Scientist: Which surface of the target, a bacterial sigma factor, does this nanobody cover?

The target sequence is: MPTLETNRAIDAVWRIESARLIAGLTRMVHDVGLAEELAQDALVAALEQWPASGVPRNPGAWLMTVAKRRVIDLLRRKERLDQKV

The starting nanobody is: QVQLVESGGGLVQPGGSLRLSCAASGFIFSPIITGWYRQAPGKQRELVARFNILDIKEYADSVKGRFTISGDNAKNTVYLQMNSLKPEDTAVYYCNAKGVGRRSGVRVDDYWGQGTQVTVSS

This is the structural model for those sequences.
Amino acid sequence: MPTLETNRAIDAVWRIESARLIAGLTRMVHDVGLAEELAQDALVAALEQWPASGVPRNPGAWLMTVAKRRVIDLLRRKERLDQKV
Amino acid sequence: QVQLVESGGGLVQPGGSLRLSCAASGFIFSPIITGWYRQAPGKQRELVARFNILDIKEYADSVKGRFTISGDNAKNTVYLQMNSLKPEDTAVYYCNAKGVGRRSGVRVDDYWGQGTQVTVSS
Repeated sequence: MPTLETNRAIDAVWRIESARLIAGLTRMVHDVGLAEELAQDALVAALEQWPASGVPRNPGAWLMTVAKRRVIDLLRRKERLDQKV
Repeated sequence: QVQLVESGGGLVQPGGSLRLSCAASGFIFSPIITGWYRQAPGKQRELVARFNILDIKEYADSVKGRFTISGDNAKNTVYLQMNSLKPEDTAVYYCNAKGVGRRSGVRVDDYWGQGTQVTVSS
């Protein structure tokens, strides 16, 4: 169950980390729009998980790891679609 | 423009070792997935080993324990250490790097080297 404290912690982390996260992702995917979508996916994951697990010791690194996993999955999904007959 | 160049192939006896190298030249990009594939005559190209930007490594079952993939970001080079080679490892080995395309619609940019022959025979 999300709490006011957890939601405030997530908001604070996002205000601090989002620009750096998006900048790093943009260097990986060369598309600011996609980088913003990936960062948003990581934020959604934090909203779903941190209320139960607690805020990680390094929240920015956690968000980047989730975003990187999404990029890997996206490439694998797109590769399969591009290879369909 | 990215070019991938493999080296280190050759003829080796069963039980021997080889180390393949794949150097990226030209404009450097940040690949998301990098690895080695192989293709024997008359067979489909198959994954040998790859890793991703989270340093998660995958190996074909037939090479686990014998082959090790590694990278050196400073040299833009990926290696495949192949030990305990068997005749069934005979194939052309290809380096591959996958990234996100720079155009809308998110496409896989898929770069392949020209291959290096590995032959394991008496």

Colleague: It covers a mostly helical surface, where hydrophobic side chains lie among charged ones, along with a short loop beside it. Every structure and binding outcome we discuss is computed, not measured. Residues are numbered sequentially along each chain, without an antibody numbering scheme. Each trial mutates the nanobody and is compared with the parent sequence, meaning the best design so far.

Scientist: Is valine 100 to leucine deleterious to binding?

Colleague: No, it is predicted to be highly advantageous, and it enters the parent sequence. In the binder's CDR3 loop, Val100 rests against the target's Val29 and Leu75. Leucine keeps both and also reaches Lys78, so the longer hydrophobic side chain probably fills this patch better. The binder's Ile33 and Ile53 gain contacts too, although its Val106 loses its packing.

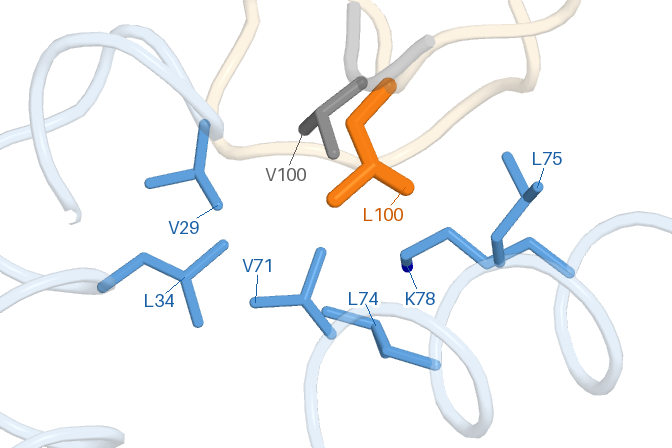
Valine 100 to leucine, with the old side chain gray, the new one orange and target residues, including Val29, Leu75 and Lys78, blue. Each close-up shows one of several predicted models, with close polar atoms joined by dashes; the description keeps to bonds found in a majority of the models.

Scientist: Can I order isoleucine 28 to threonine, lysine 98 to valine and valine 106 to isoleucine without worrying about losing binding?

Colleague: No, binding is predicted to drop, so the parent sequence stays. Lys98 in CDR3 forms a salt bridge with the target's Glu79, which valine trades for contact with Leu75. Binder positions 28 and 106 only graze the target before and after. The lost charge pair is a plausible cause, though this trial doesn't isolate it.

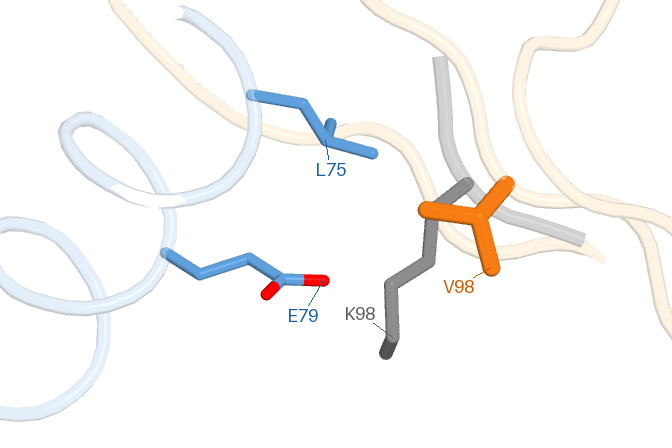
Lysine 98 to valine, with the target's Leu75 and Glu79.

Scientist: Do asparagine 52 to aspartate, glycine 101 to asparagine and arginine 102 to alanine confer improved recognition?

Colleague: Yes, predicted recognition improves, and all three are carried forward. Position 52 in CDR2 stays against the target's Ile72. In CDR3, Asn101 makes no lasting contact, while position 102 shifts from the target's His30 to Asp31. The binder's Val106 regains the target's Leu74 and Lys78, though some other contacts go. Less positive charge may suit a site rich in arginine and lysine, but no single mutation can take the credit.

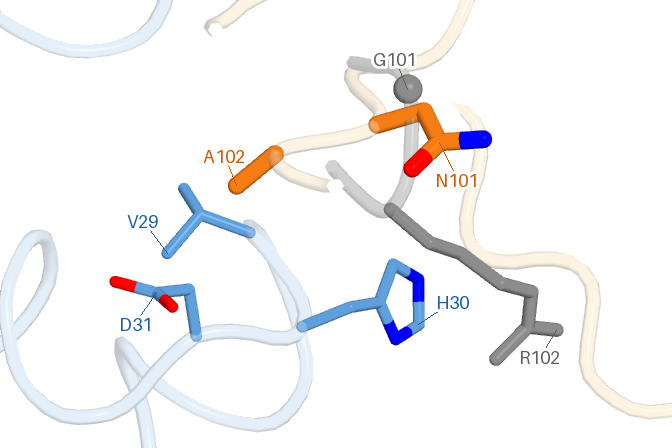
Arginine 102 to alanine and glycine 101 to asparagine, with the target's Val29, His30 and Asp31.

Scientist: What is your verdict on isoleucine 53 to valine: a help, a hindrance or neither?

Colleague: Neither, by the prediction, so Ile53 stays. This CDR2 residue lies against the target's Lys68, Val71 and Ile72. The shorter valine loses Val71 but adds a backbone hydrogen bond to Lys68, and the two changes may offset each other.

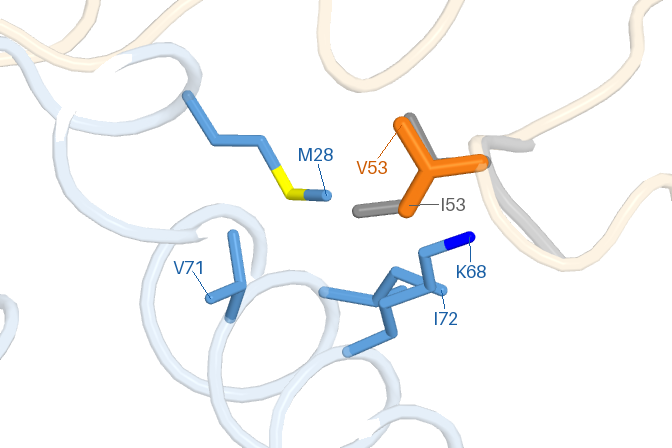
Isoleucine 53 to valine, with the target's Lys68, Val71 and Ile72.

Scientist: Compare the serine 30 to aspartate variant with the parent sequence: which is predicted to bind more tightly?

Colleague: They look equivalent in the prediction, and the parent sequence is kept. Ser30 in CDR1 hydrogen-bonds to the backbone of the target's Arg27, and aspartate substitutes a bond between the two backbones. The binder's Phe29 and Arg103 pick up the target's His30, without evident benefit.

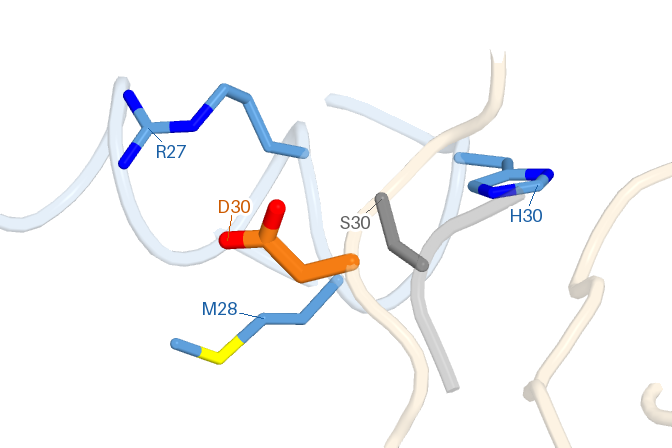
Serine 30 to aspartate, with the target's Arg27, Met28 and His30.

Scientist: Do serine 30 to phenylalanine, leucine 54 to isoleucine and glycine 99 to arginine cost us anything?

Colleague: Yes, predicted binding weakens, so none is kept. The binder's Phe30 leans on the target's Arg27 but lacks serine's hydrogen bond. Leu54 in CDR2 spans the target's Thr65, Lys68, Arg69 and Ile72, whereas isoleucine, branching nearer the backbone, misses Thr65. The binder's Arg99 only skims the surface. Either loss might outweigh the contacts gained elsewhere.

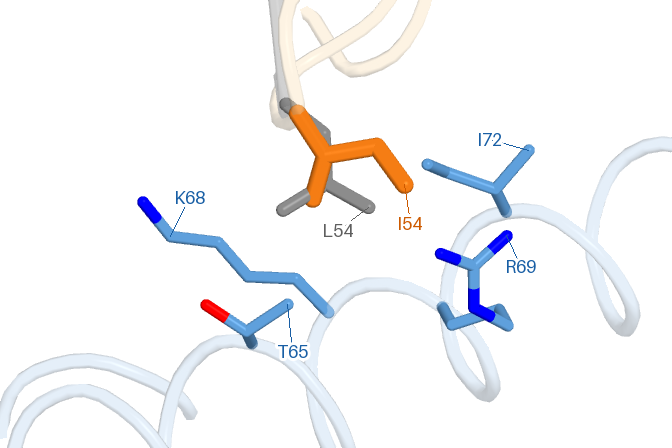
Leucine 54 to isoleucine, with the target's Thr65, Lys68, Arg69 and Ile72.

Scientist: Is it deleterious to combine isoleucine 53 to valine, glycine 99 to phenylalanine and alanine 102 to isoleucine?

Colleague: Yes, deleterious as modelled, and the parent sequence stands. The binder's Val53 again loses the target's Val71. In CDR3, Phe99 gains the target's His30, and Ile102 adds the target's Leu34. These contacts don't readily explain the drop. Since Val53 alone is neutral, I suspect the bulkier CDR3 residues or the combination.

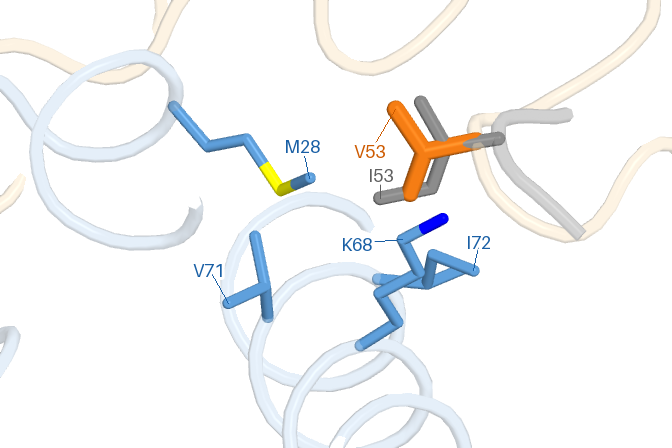
Isoleucine 53 to valine, with the target's Met28, Lys68, Val71 and Ile72.

Scientist: Can I safely order isoleucine 53 to serine?

Colleague: No, binding is expected to fall, so we keep isoleucine. Its packing against the target's Lys68, Val71 and Ile72 gives way to glancing contact with Met28, Lys68 and Ile72. Valine alone is tolerated here and small, polar serine is not, which suggests this position needs some hydrophobic bulk.

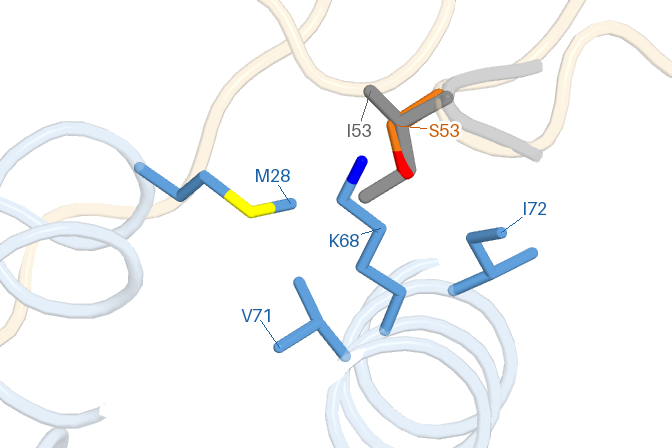
Isoleucine 53 to serine, with the target's Met28, Lys68, Val71 and Ile72.

Scientist: Do serine 30 to aspartate, asparagine 101 to aspartate and valine 106 to isoleucine improve recognition?

Colleague: Yes, computed recognition improves, and this becomes the parent sequence. The binder's Ile106 keeps the target's Leu74 and Lys78 and adds Leu34. Binder Asp101 now meets the target's His30, while binder Ala102 leaves the target's Asp31 for Leu34 and a backbone hydrogen bond with Val29. Binder Asp30 just brushes the target's Arg27 and is neutral alone, so a better seated CDR3 is the likelier explanation.

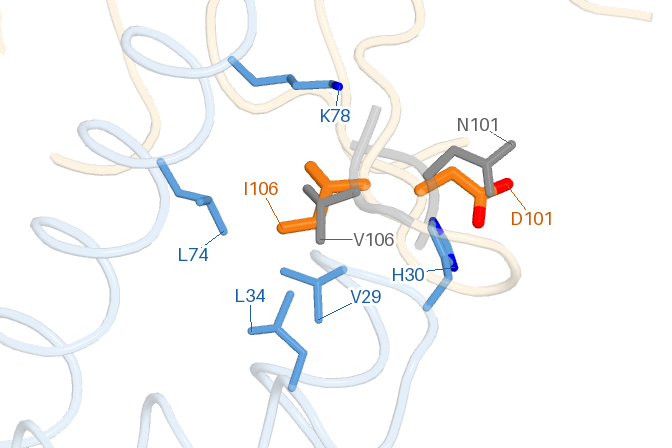
Valine 106 to isoleucine and asparagine 101 to aspartate, with the target's His30, Leu34, Leu74 and Lys78.

Scientist: Is isoleucine 32 to methionine a help, a hindrance or neither?

Colleague: A predicted hindrance, so it is dropped. Ile32 in CDR1 nestles among the target's Met28, Val71, Ile72 and Leu75. Methionine loses Ile72, and the binder's Ile53 comes away from the target's Val71. Both side chains are hydrophobic, so the compact, branched shape seems to matter.

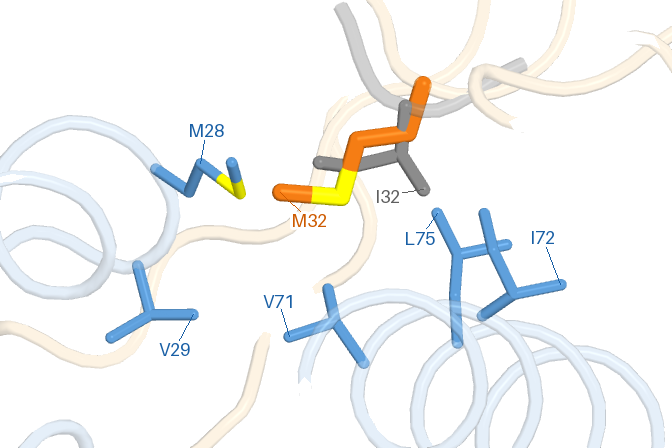
Isoleucine 32 to methionine, with the target's Met28, Val71, Ile72 and Leu75.

Scientist: Which is expected to bind more tightly, the parent sequence or a variant with leucine 100 to phenylalanine, aspartate 101 to isoleucine and arginine 103 to asparagine?

Colleague: The parent sequence, by a wide predicted margin, so it stays. The binder's Phe100 adds the target's Val71, but positions 101 and 103 both lose their packing against the target's His30. The binder's Ala102 also loses its backbone hydrogen bond. The ring may displace CDR3, or the other mutations may loosen it.

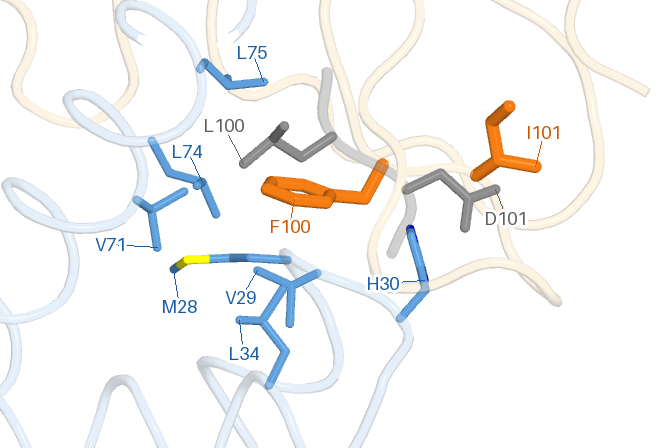
Leucine 100 to phenylalanine and aspartate 101 to isoleucine, with the target's Val29, His30, Val71 and Leu75.

Scientist: Does isoleucine 106 to arginine cost us anything?

Colleague: Yes, it costs predicted binding, and Ile106 is retained. Arginine keeps the target's Leu34 and Lys78 and forms a salt bridge with Glu37, but gives up Leu74. Apparently the new charge pair cannot replace isoleucine's hydrophobic fit.

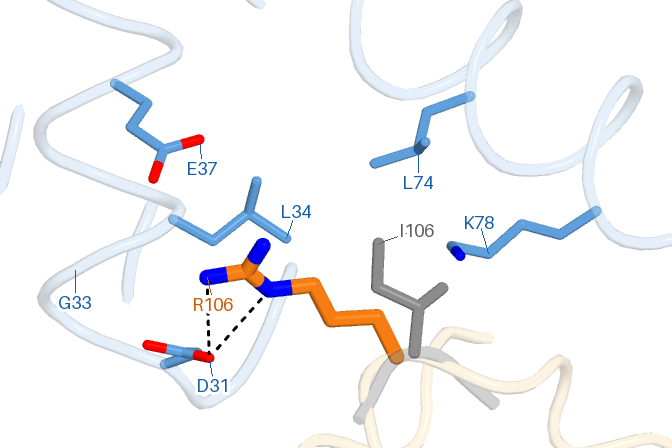
Isoleucine 106 to arginine, with the target's Leu34, Glu37, Leu74 and Lys78.

Scientist: Are leucine 54 to isoleucine, isoleucine 106 to arginine and aspartate 110 to asparagine deleterious together?

Colleague: Yes, they are predicted to be, and none is adopted. Asn110 in CDR3 removes a negative charge near the target's Glu79. However, the binder's Ile54 again misses the target's Thr65, and its Arg106 exchanges packing for a backbone hydrogen bond to the target's Lys78. Any relief from repulsion seems too small to cover those losses.

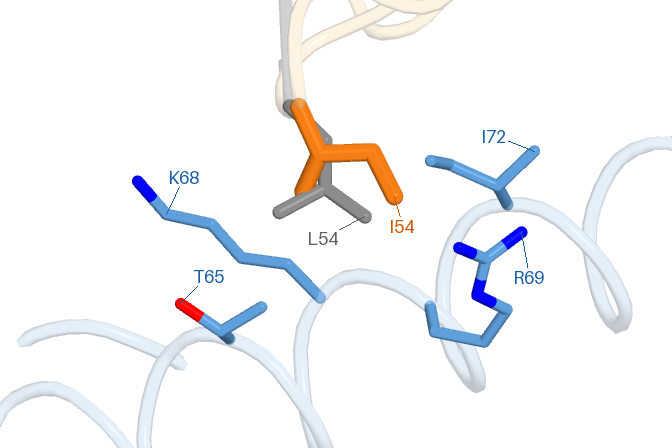
Leucine 54 to isoleucine, with the target's Thr65, Lys68, Arg69 and Ile72.

Scientist: Can I order arginine 50 to glutamate, glycine 99 to leucine and aspartate 101 to tyrosine without losing binding?

Colleague: Yes, binding is expected to hold steady, though with no gain the parent sequence stays. In CDR2, Glu50 turns a like-charge pairing with the target's Arg76 into a salt bridge. The binder's Leu99 and Tyr101 both contact the target's His30, but its Arg103 lets go of that residue, and its Ile106 loses the target's Leu74. Gains and losses may cancel.

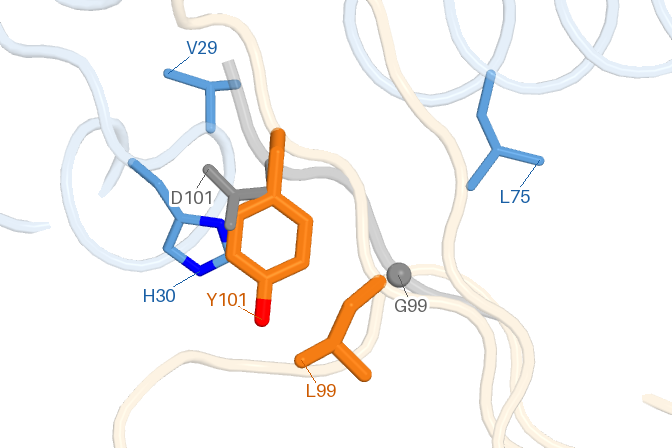
Aspartate 101 to tyrosine and glycine 99 to leucine, with the target's Val29, His30 and Leu75.

Scientist: Do leucine 100 to tryptophan, arginine 103 to serine and isoleucine 106 to tyrosine confer better recognition?

Colleague: No, modelled recognition worsens sharply, so all are discarded. The binder's Trp100 adds the target's Leu34, but its Ser103 has no stable contact, its Tyr106 scarcely reaches the target's Lys78, and its Ala102 loses the backbone hydrogen bond. Two large rings may overcrowd this patch, though losing Arg103 could also contribute.

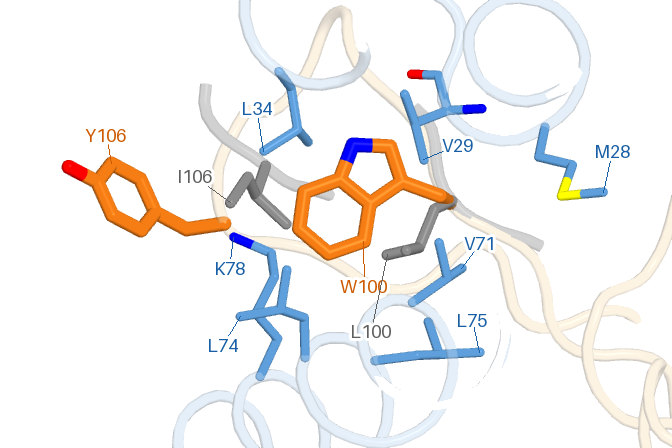
Leucine 100 to tryptophan and isoleucine 106 to tyrosine, with the target's Val29, Leu34, Leu74 and Lys78.

Scientist: What is your verdict on aspartate 30 to alanine, leucine 54 to asparagine and arginine 103 to glutamate?

Colleague: A large hindrance in the prediction, leaving the parent sequence unchanged. The binder's Asn54 hydrogen-bonds to the backbone of the target's Thr65 but loses leucine's packing against Thr65 and Arg69. Binder residues Ala30 and Glu103 make no persistent contact, and Ala102 again loses its hydrogen bond. Weaker packing in either CDR2 or CDR3 could be responsible.

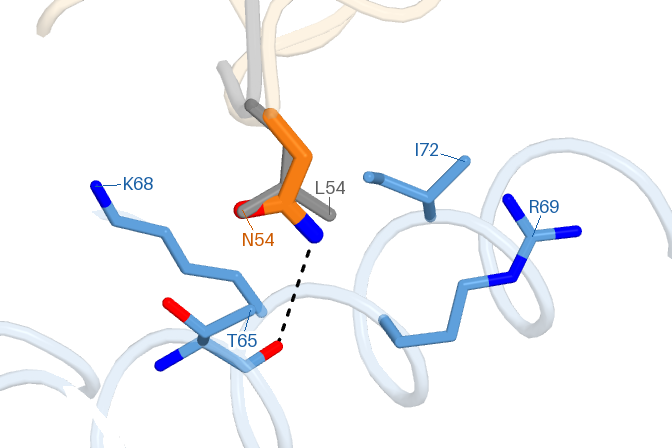
Leucine 54 to asparagine, with the target's Thr65, Lys68, Arg69 and Ile72.

Scientist: Which design comes out best overall?

Colleague: Relative to the start, it carries serine 30 to aspartate, asparagine 52 to aspartate, valine 100 to leucine, glycine 101 to aspartate, arginine 102 to alanine and valine 106 to isoleucine. It is predicted to bind far better, with a confidently modelled interface.

Its sequence is: QVQLVESGGGLVQPGGSLRLSCAASGFIFDPIITGWYRQAPGKQRELVARFDILDIKEYADSVKGRFTISGDNAKNTVYLQMNSLKPEDTAVYYCNAKGLDARSGIRVDDYWGQGTQVTVSS

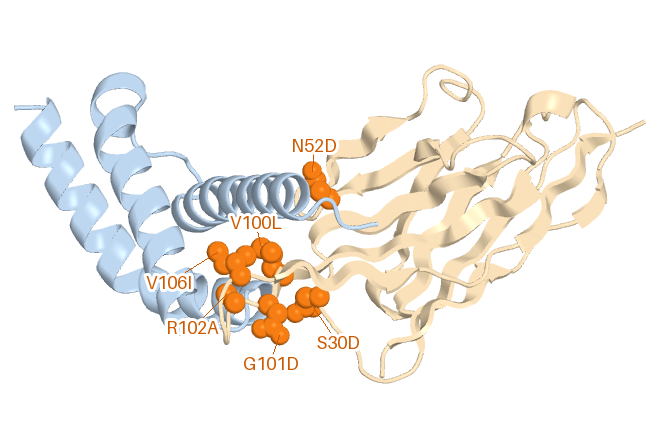
The whole final complex, with the target pale blue, the binder pale orange and side chains that differ from the start as orange spheres.

Scientist: So what does this target want from a binder?

Colleague: The predictions favor medium-sized, branched hydrophobic side chains. The binder's Ile32, Ile53 and Leu54 cover the target helix around Lys68, Val71 and Ile72. Its Leu100, Ile106 and Val108 cover the target's Val29, Leu34, Leu74, Leu75 and Lys78, with Leu100 the clearest single gain.

Around that core, they favor keeping the binder's Lys98 paired with the target's Glu79, and CDR3 lying close against the target's Val29 and His30. Every large predicted drop involves both replacing the binder's Arg103 and losing its Ala102 backbone hydrogen bond, although other mutations are always present.

They argue against methionine at binder position 32, serine at 53 and arginine at 106. Less certainly, because these come only in combinations, they disfavor aromatic rings at 100 or 106 and replacing Leu54. On this surface, the predictions favor preserving snug hydrophobic packing over trading it for a new salt bridge or hydrogen bond.